Designing a minibinder against GDSL esterase/lipase At5g03980-like

The target is GDSL esterase/lipase At5g03980-like from Pentapetalae, possibly just one domain of it.

Target sequence: MVVGAIKDAVAKAIGHGARRVVVPGNFPIGCFPLYLSQSQPNDAAAYDEFHCLKGLNSFASYHNELLKQTVEGLKTNYPDVIIVYGDYYKAFMSIYQNAQSLGFDTKSLRKACCGTGGDHNFSLWRMCGAPDVPVCPNPDQHISWDGVHLT

Starting binder sequence: SRAARLVRRLRDDLGDNYRIERIGTYTIHIISRDYGGFRLIIFVIYNDNDDPDDLDKVIVVIEAVFNQ

A model of the two together, with the target as the first chain:
Amino acid sequence: MVVGAIKDAVAKAIGHGARRVVVPGNFPIGCFPLYLSQSQPNDAAAYDEFHCLKGLNSFASYHNELLKQTVEGLKTNYPDVIIVYGDYYKAFMSIYQNAQSLGFDTKSLRKACCGTGGDHNFSLWRMCGAPDVPVCPNPDQHISWDGVHLT
Amino acid sequence: SRAARLVRRLRDDLGDNYRIERIGTYTIHIISRDYGGFRLIIFVIYNDNDDPDDLDKVIVVIEAVFNQ
């Protein structure tokens, strides 16, 4: 369903003359403050070694595998067009695995810099951009800007 | 330009909403209709120093954004 809509859009872009197309995959959304705030299971096995939600990351991985297959088919059908899969999942997890050496505060990996509320500084009721919502003092040391976007 | 025509045609075929331009590097956002739980966001990116008729200099990024 989702990958089919992406495939159709790529084909339409190529039909209109596009010669360079990038198709990004999903991030590991189980690491996002938005989703960590909205789902807090009591089962420790629901979390991985980075304290990210396994179920949401498995969903993202499954989508990404289907999308990779779709991109390979598009490359075969349009050999004269540059079509690239953007592996956002892998790039994000590399940042998590090397966070301290990259200059991130390891206590803030799963916290929004801009936001309010709870262990992840994210609340649907007072989101970044709303009145009087604070910004952290060290944005360069946070991975997440607002709970859904990266810094 | 051919880049502008590409943007218009993608917007006509897939878009539901507005576009945004940036100074120095053009990045046009085309937001698709709702596909029932998600939308496509299409970025058309080219440098204002590049020839806008040279589509080899234009990058199209197509991603899905899930509705919350």

All structures and binding changes here come from computational predictions of the interface, and none is measured.

1. L10W, in the binder's first helix, is predicted to diminish binding. The leucine rests against target A13, and the tryptophan spreads over target K12 and H16 as well. Elsewhere, binder V60 gains contact with target A18, but binder L14 leaves target A9, binder Y35 leaves target A5, and binder D56 loses its salt bridge to target R19. The large ring probably shifts the binder at its neighbours' expense. The starting sequence remains the working design.

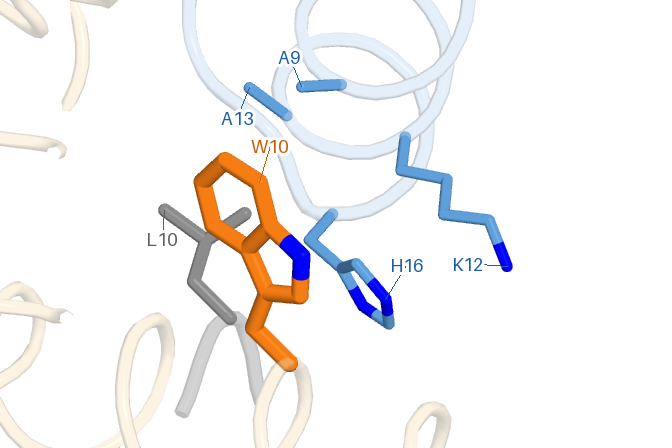
L10W beside target A9, K12, A13 and H16, with the old side chain in gray, the new one in orange and target residues in blue. In every panel, a dashed line is a polar contact in that particular model; the text follows the consensus of the predictions, so the two can differ.

2. With R9E, in the same helix, the modelled interface improves. The arginine lies against target H16, and the glutamate keeps that contact while adding a hydrogen bond to it. Binder L10 also reaches target K12 and binder F66 reaches target N26 and H63, although binder Y35 loses target A5. An acidic side chain plausibly suits a patch that carries a histidine and a lysine better than a basic one does. R9E enters the working design.

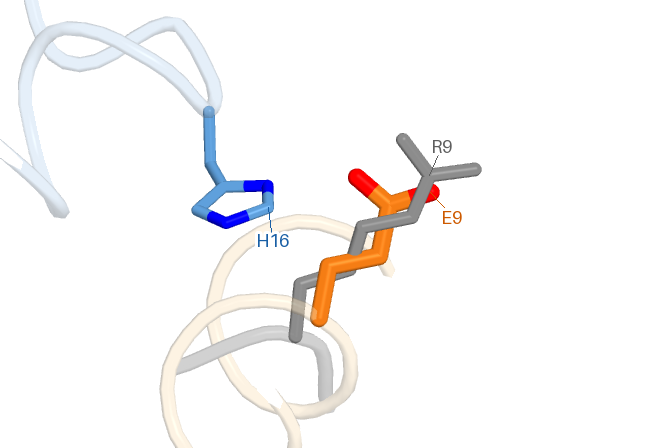
R9E and target H16.

3. Q68F, at the binder's C-terminus, leaves predicted binding essentially unchanged. The glutamine touches target L34, and the phenylalanine touches both L34 and Y35 of the target. An aromatic ring is a reasonable partner for these side chains, but a chain end is often mobile, which may limit the value of extra contact there. The working design keeps Q68.

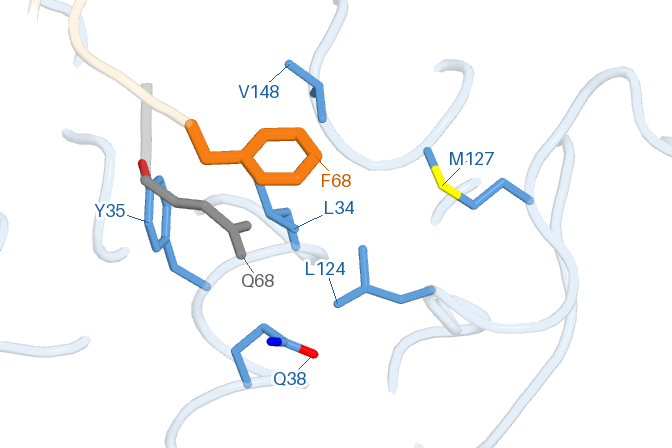
Q68F with target L34, Y35, Q38, L124, M127 and V148.

4. The substitution E63R, in the binder's fourth strand, makes the modelled interface deteriorate. Both side chains lie against target P24, and the only contact lost is a distant one, between binder L6 and target A18. Reversing the charge may matter, but the contacts do not explain the result. E63 stays.

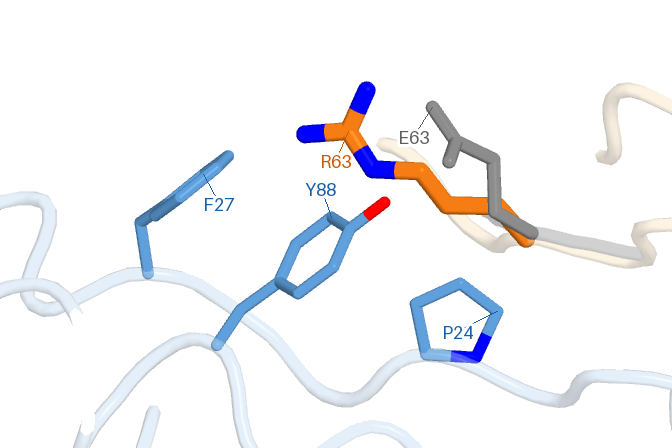
E63R with target P24, F27 and Y88.

5. L40F, in the binder's third strand, is predicted to diminish binding sharply. The leucine meets target A5, whereas the phenylalanine presses on A5, I6 and A9 along the target helix. Both residues are hydrophobic, so shape is the likelier problem: a rigid ring may be too bulky for the space between strand and helix. Touching more residues does not guarantee a better fit, and L40 is retained.

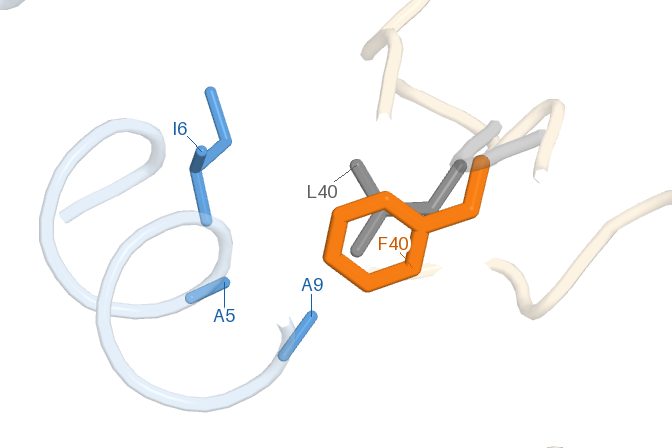
L40F against target A5, I6 and A9.

6. The variant E9I is predicted to diminish binding. Isoleucine still touches target H16, but it cannot make the glutamate's hydrogen bond. Binder D13 also loses its hydrogen bond and its packing with H16, forming a salt bridge with target K12 instead. New contacts from binder L14 to target K12 and from binder Y35 to target A5 do not make up the difference. This suggests that the histidine is better served by polar partners, and the working design keeps E9.

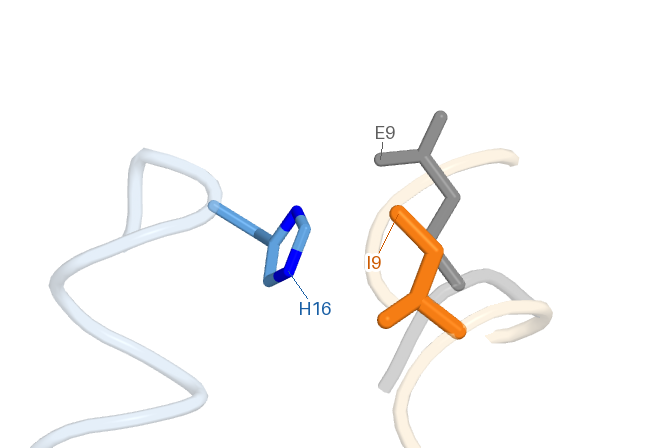
E9I and target H16.

7. L55F, in a binder loop, causes the modelled interface to deteriorate greatly. The leucine sits on target G17, and the phenylalanine covers target H16, G17 and A18. Around it, the binder's first helix rearranges its contacts. Binder R2 bonds to the backbone of target H16, and binder L6 and D13 engage target K12, but L6 loses target A18, binder L10 loses target A13, and D13 loses its hydrogen bond to H16. The ring seems to intrude where that helix normally docks. L55 stays.

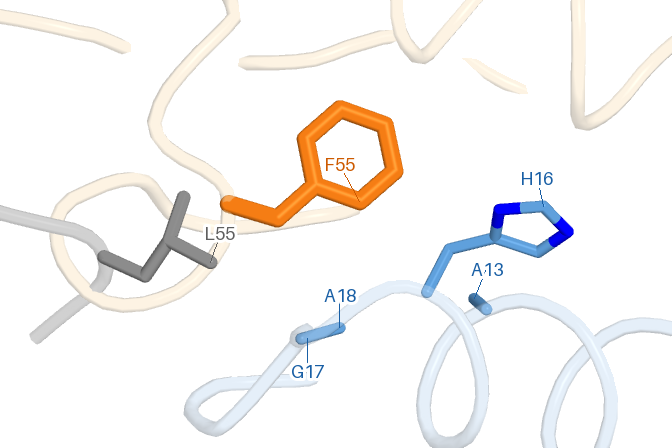
L55F with target A13, H16, G17 and A18.

8. L55W is predicted to diminish binding by a wide margin too. The tryptophan lies on target A18 instead of G17, and binder L6 again loses A18. Glycine has no side chain, so a partner can sit close to the target's backbone there. Leucine apparently manages this without disturbing L6, whereas both aromatic rings may compete with it for room. The working design is unchanged.

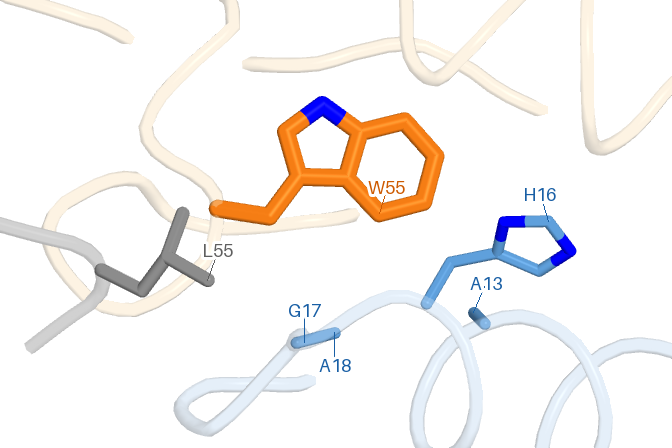
L55W with target A13, H16, G17 and A18.

9. When L6V shortens a side chain in the binder's first helix, the modelled interface deteriorates. Leucine reaches both H16 and A18 of the target, while valine only grazes H16. A new contact between binder I59 and target V22 does not compensate. Valine is probably too short to span the gap, and its branched shape is also less suited to a helix. L6 is kept.

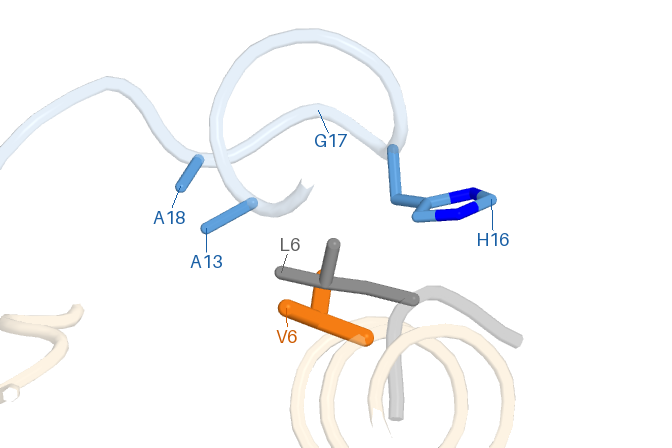
L6V with target A13, H16, G17 and A18.

10. D56S, in the binder loop beside L55, is predicted to diminish binding strongly. In the working design the aspartate only brushes target R19 and R20, and the serine variant instead forms a backbone hydrogen bond with target G17. Binder L55 spreads onto target H16 and A18, and the backbone of binder K57 bonds to target R20, while binder L6 and L10 lose target A18 and A13 respectively. The negative charge may help position the loop near the arginines even without close contact. D56 remains.

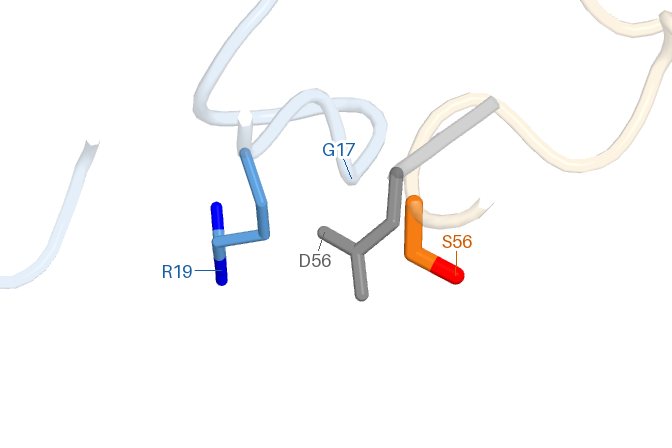
D56S with target G17 and R19, the old binder laid onto the new pose.

11. F38V, in the binder's third strand, brings a steep deterioration of the modelled interface. Phenylalanine covers target V2 and A5, but valine reaches only V2. Farther away, binder L6, D13 and I59 lose target A18, H16 and R20 respectively, while binder V60 gains A18. The ring likely braces the binder against the start of the target helix, so that removing it unsettles distant contacts. The working design keeps F38.

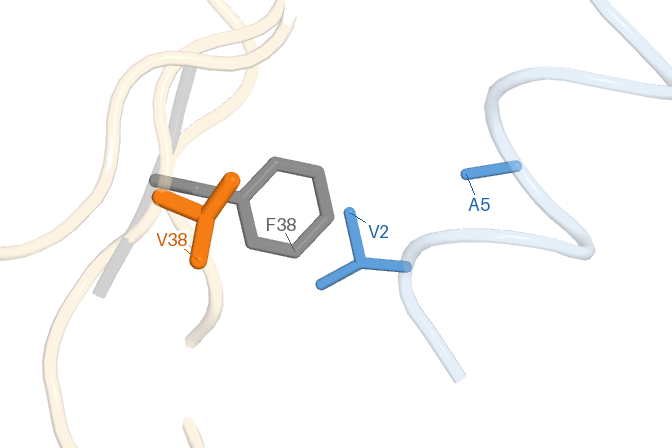
F38V with target V2 and A5.

12. V61A, in the binder's fourth strand, is predicted to diminish binding severely. Valine sits against target P24, whereas alanine makes no lasting contact and the binder adopts a different pose. The neighbouring binder residues V60 and I62 normally pair with a target strand through backbone hydrogen bonds. Valine favors strand structure more than alanine does, so it may support this pairing as well as supplying hydrophobic contact. V61 stays.

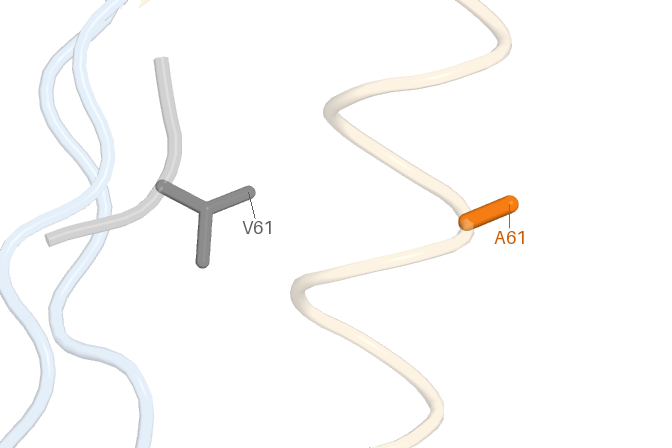
V61A with the old binder laid onto the new pose, where no target residue is close enough to be drawn.

13. With I59V, earlier in the same strand, the modelled interface holds about steady. Either side chain rests on target R20. Both are branched, hydrophobic and comfortable in a strand, so isoleucine's extra carbon seems to add little. With no clear gain, the working design retains I59.

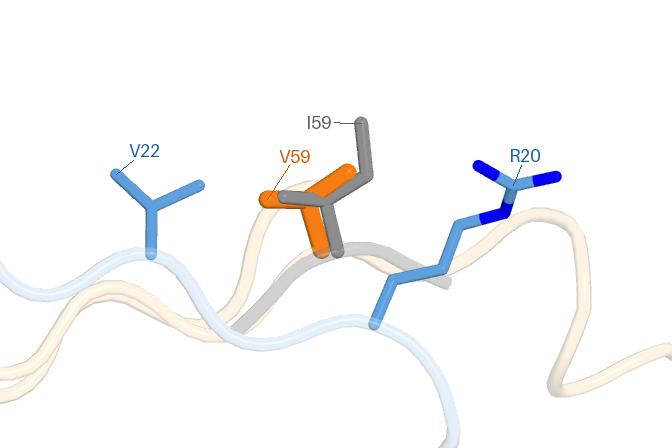
I59V with target R20 and V22.

14. F66Y, farther along the fourth strand, is predicted to boost binding. The phenylalanine contacts target V2, N26, F59 and H63. Tyrosine keeps V2 and F59, gives up N26, and forms a hydrogen bond to H63. Elsewhere, binder L14 gains target K12 and binder Y35 regains target A5, while binder L10 leaves K12 and binder E9 loses its hydrogen bond to target H16. The likely advantage is that the ring preserves hydrophobic packing while its hydroxyl finds a polar partner. F66Y joins R9E in the working design.

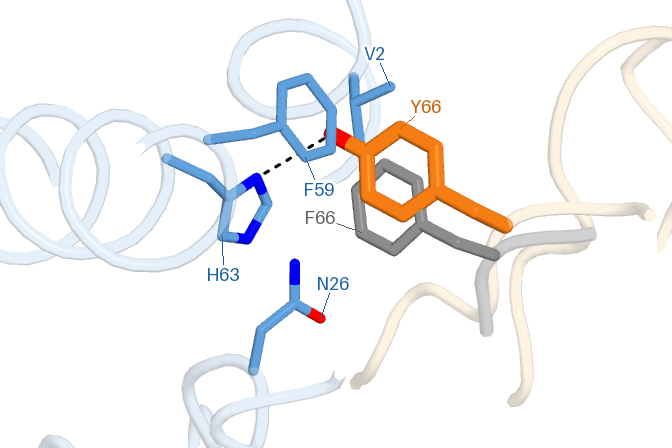
F66Y with target V2, N26, F59 and H63.

15. L55F, now combined with Y66, is again predicted to diminish binding greatly. The leucine rests on target G17, but the variant cannot be placed on the target with confidence, so its contacts cannot be interpreted. The outcome agrees with the earlier aromatic substitutions here, and L55 is kept.

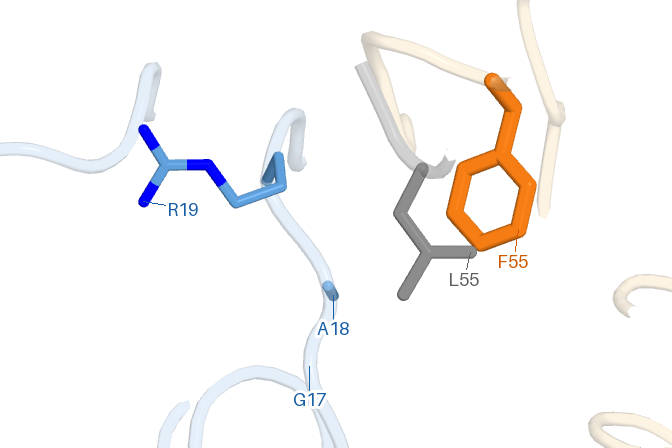
L55F with target G17, A18 and R19, the variant laid onto the earlier design's pose.

16. E9R restores the starting residue, and the modelled interface deteriorates markedly. Both side chains touch target H16 without a hydrogen bond. Binder F38 and L40 gain target M1 and A5 respectively, but binder Y66 loses its hydrogen bond to target H63. Since glutamate is preferred even without its own hydrogen bond, its advantage over both arginine and isoleucine may lie partly in its charge. E9 stays.

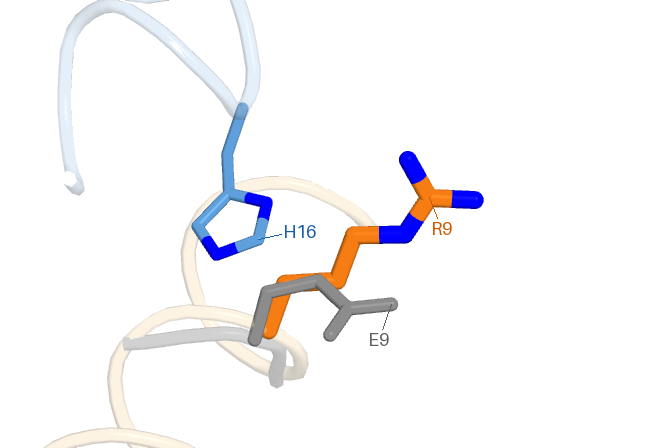
E9R and target H16.

The best design overall carries R9E and F66Y. It is predicted to bind far better than the starting design, and its interface is modelled with confidence.

Final binder sequence: SRAARLVRELRDDLGDNYRIERIGTYTIHIISRDYGGFRLIIFVIYNDNDDPDDLDKVIVVIEAVYNQ

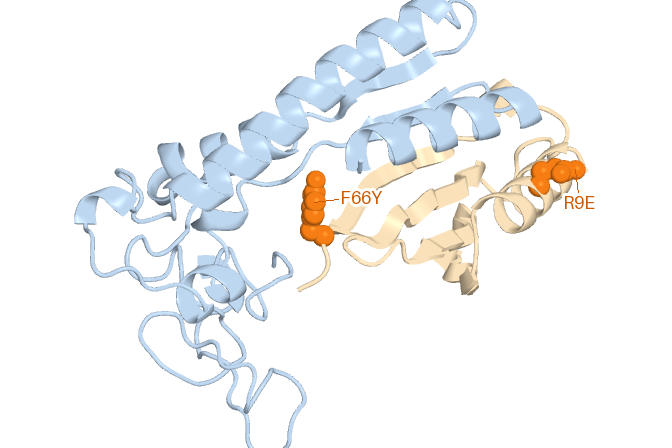
The whole final complex, with the target in pale blue, the binder in pale orange and the side chains that differ from the start as orange spheres.

The predictions favor a binder that pairs with the target's strand and wraps its first helix. Binder V60 and I62, which no variant alters, make the backbone hydrogen bonds to target R20 and V22. Beside them, binder position 61 favors valine over alanine against target P24, and position 63 favors glutamate over arginine. Position 66 does best with tyrosine, which offers a ring to target V2 and F59 and a hydroxyl to target H63.

Along the target helix and the loop after it, the predictions favor closely matched sizes: phenylalanine at binder position 38, and leucine at 6, 10, 40 and 55. They also favor acidic residues at binder position 9, beside target H16, and at 56, which forms a salt bridge with target R19 in the final model. Binder positions 59 and 68 tolerate the substitutions tried. The changes to avoid are aromatic bulk at binder positions 10, 40 and 55, shorter side chains at 6, 38 and 61, and loss of the negative charge at 9, 56 or 63.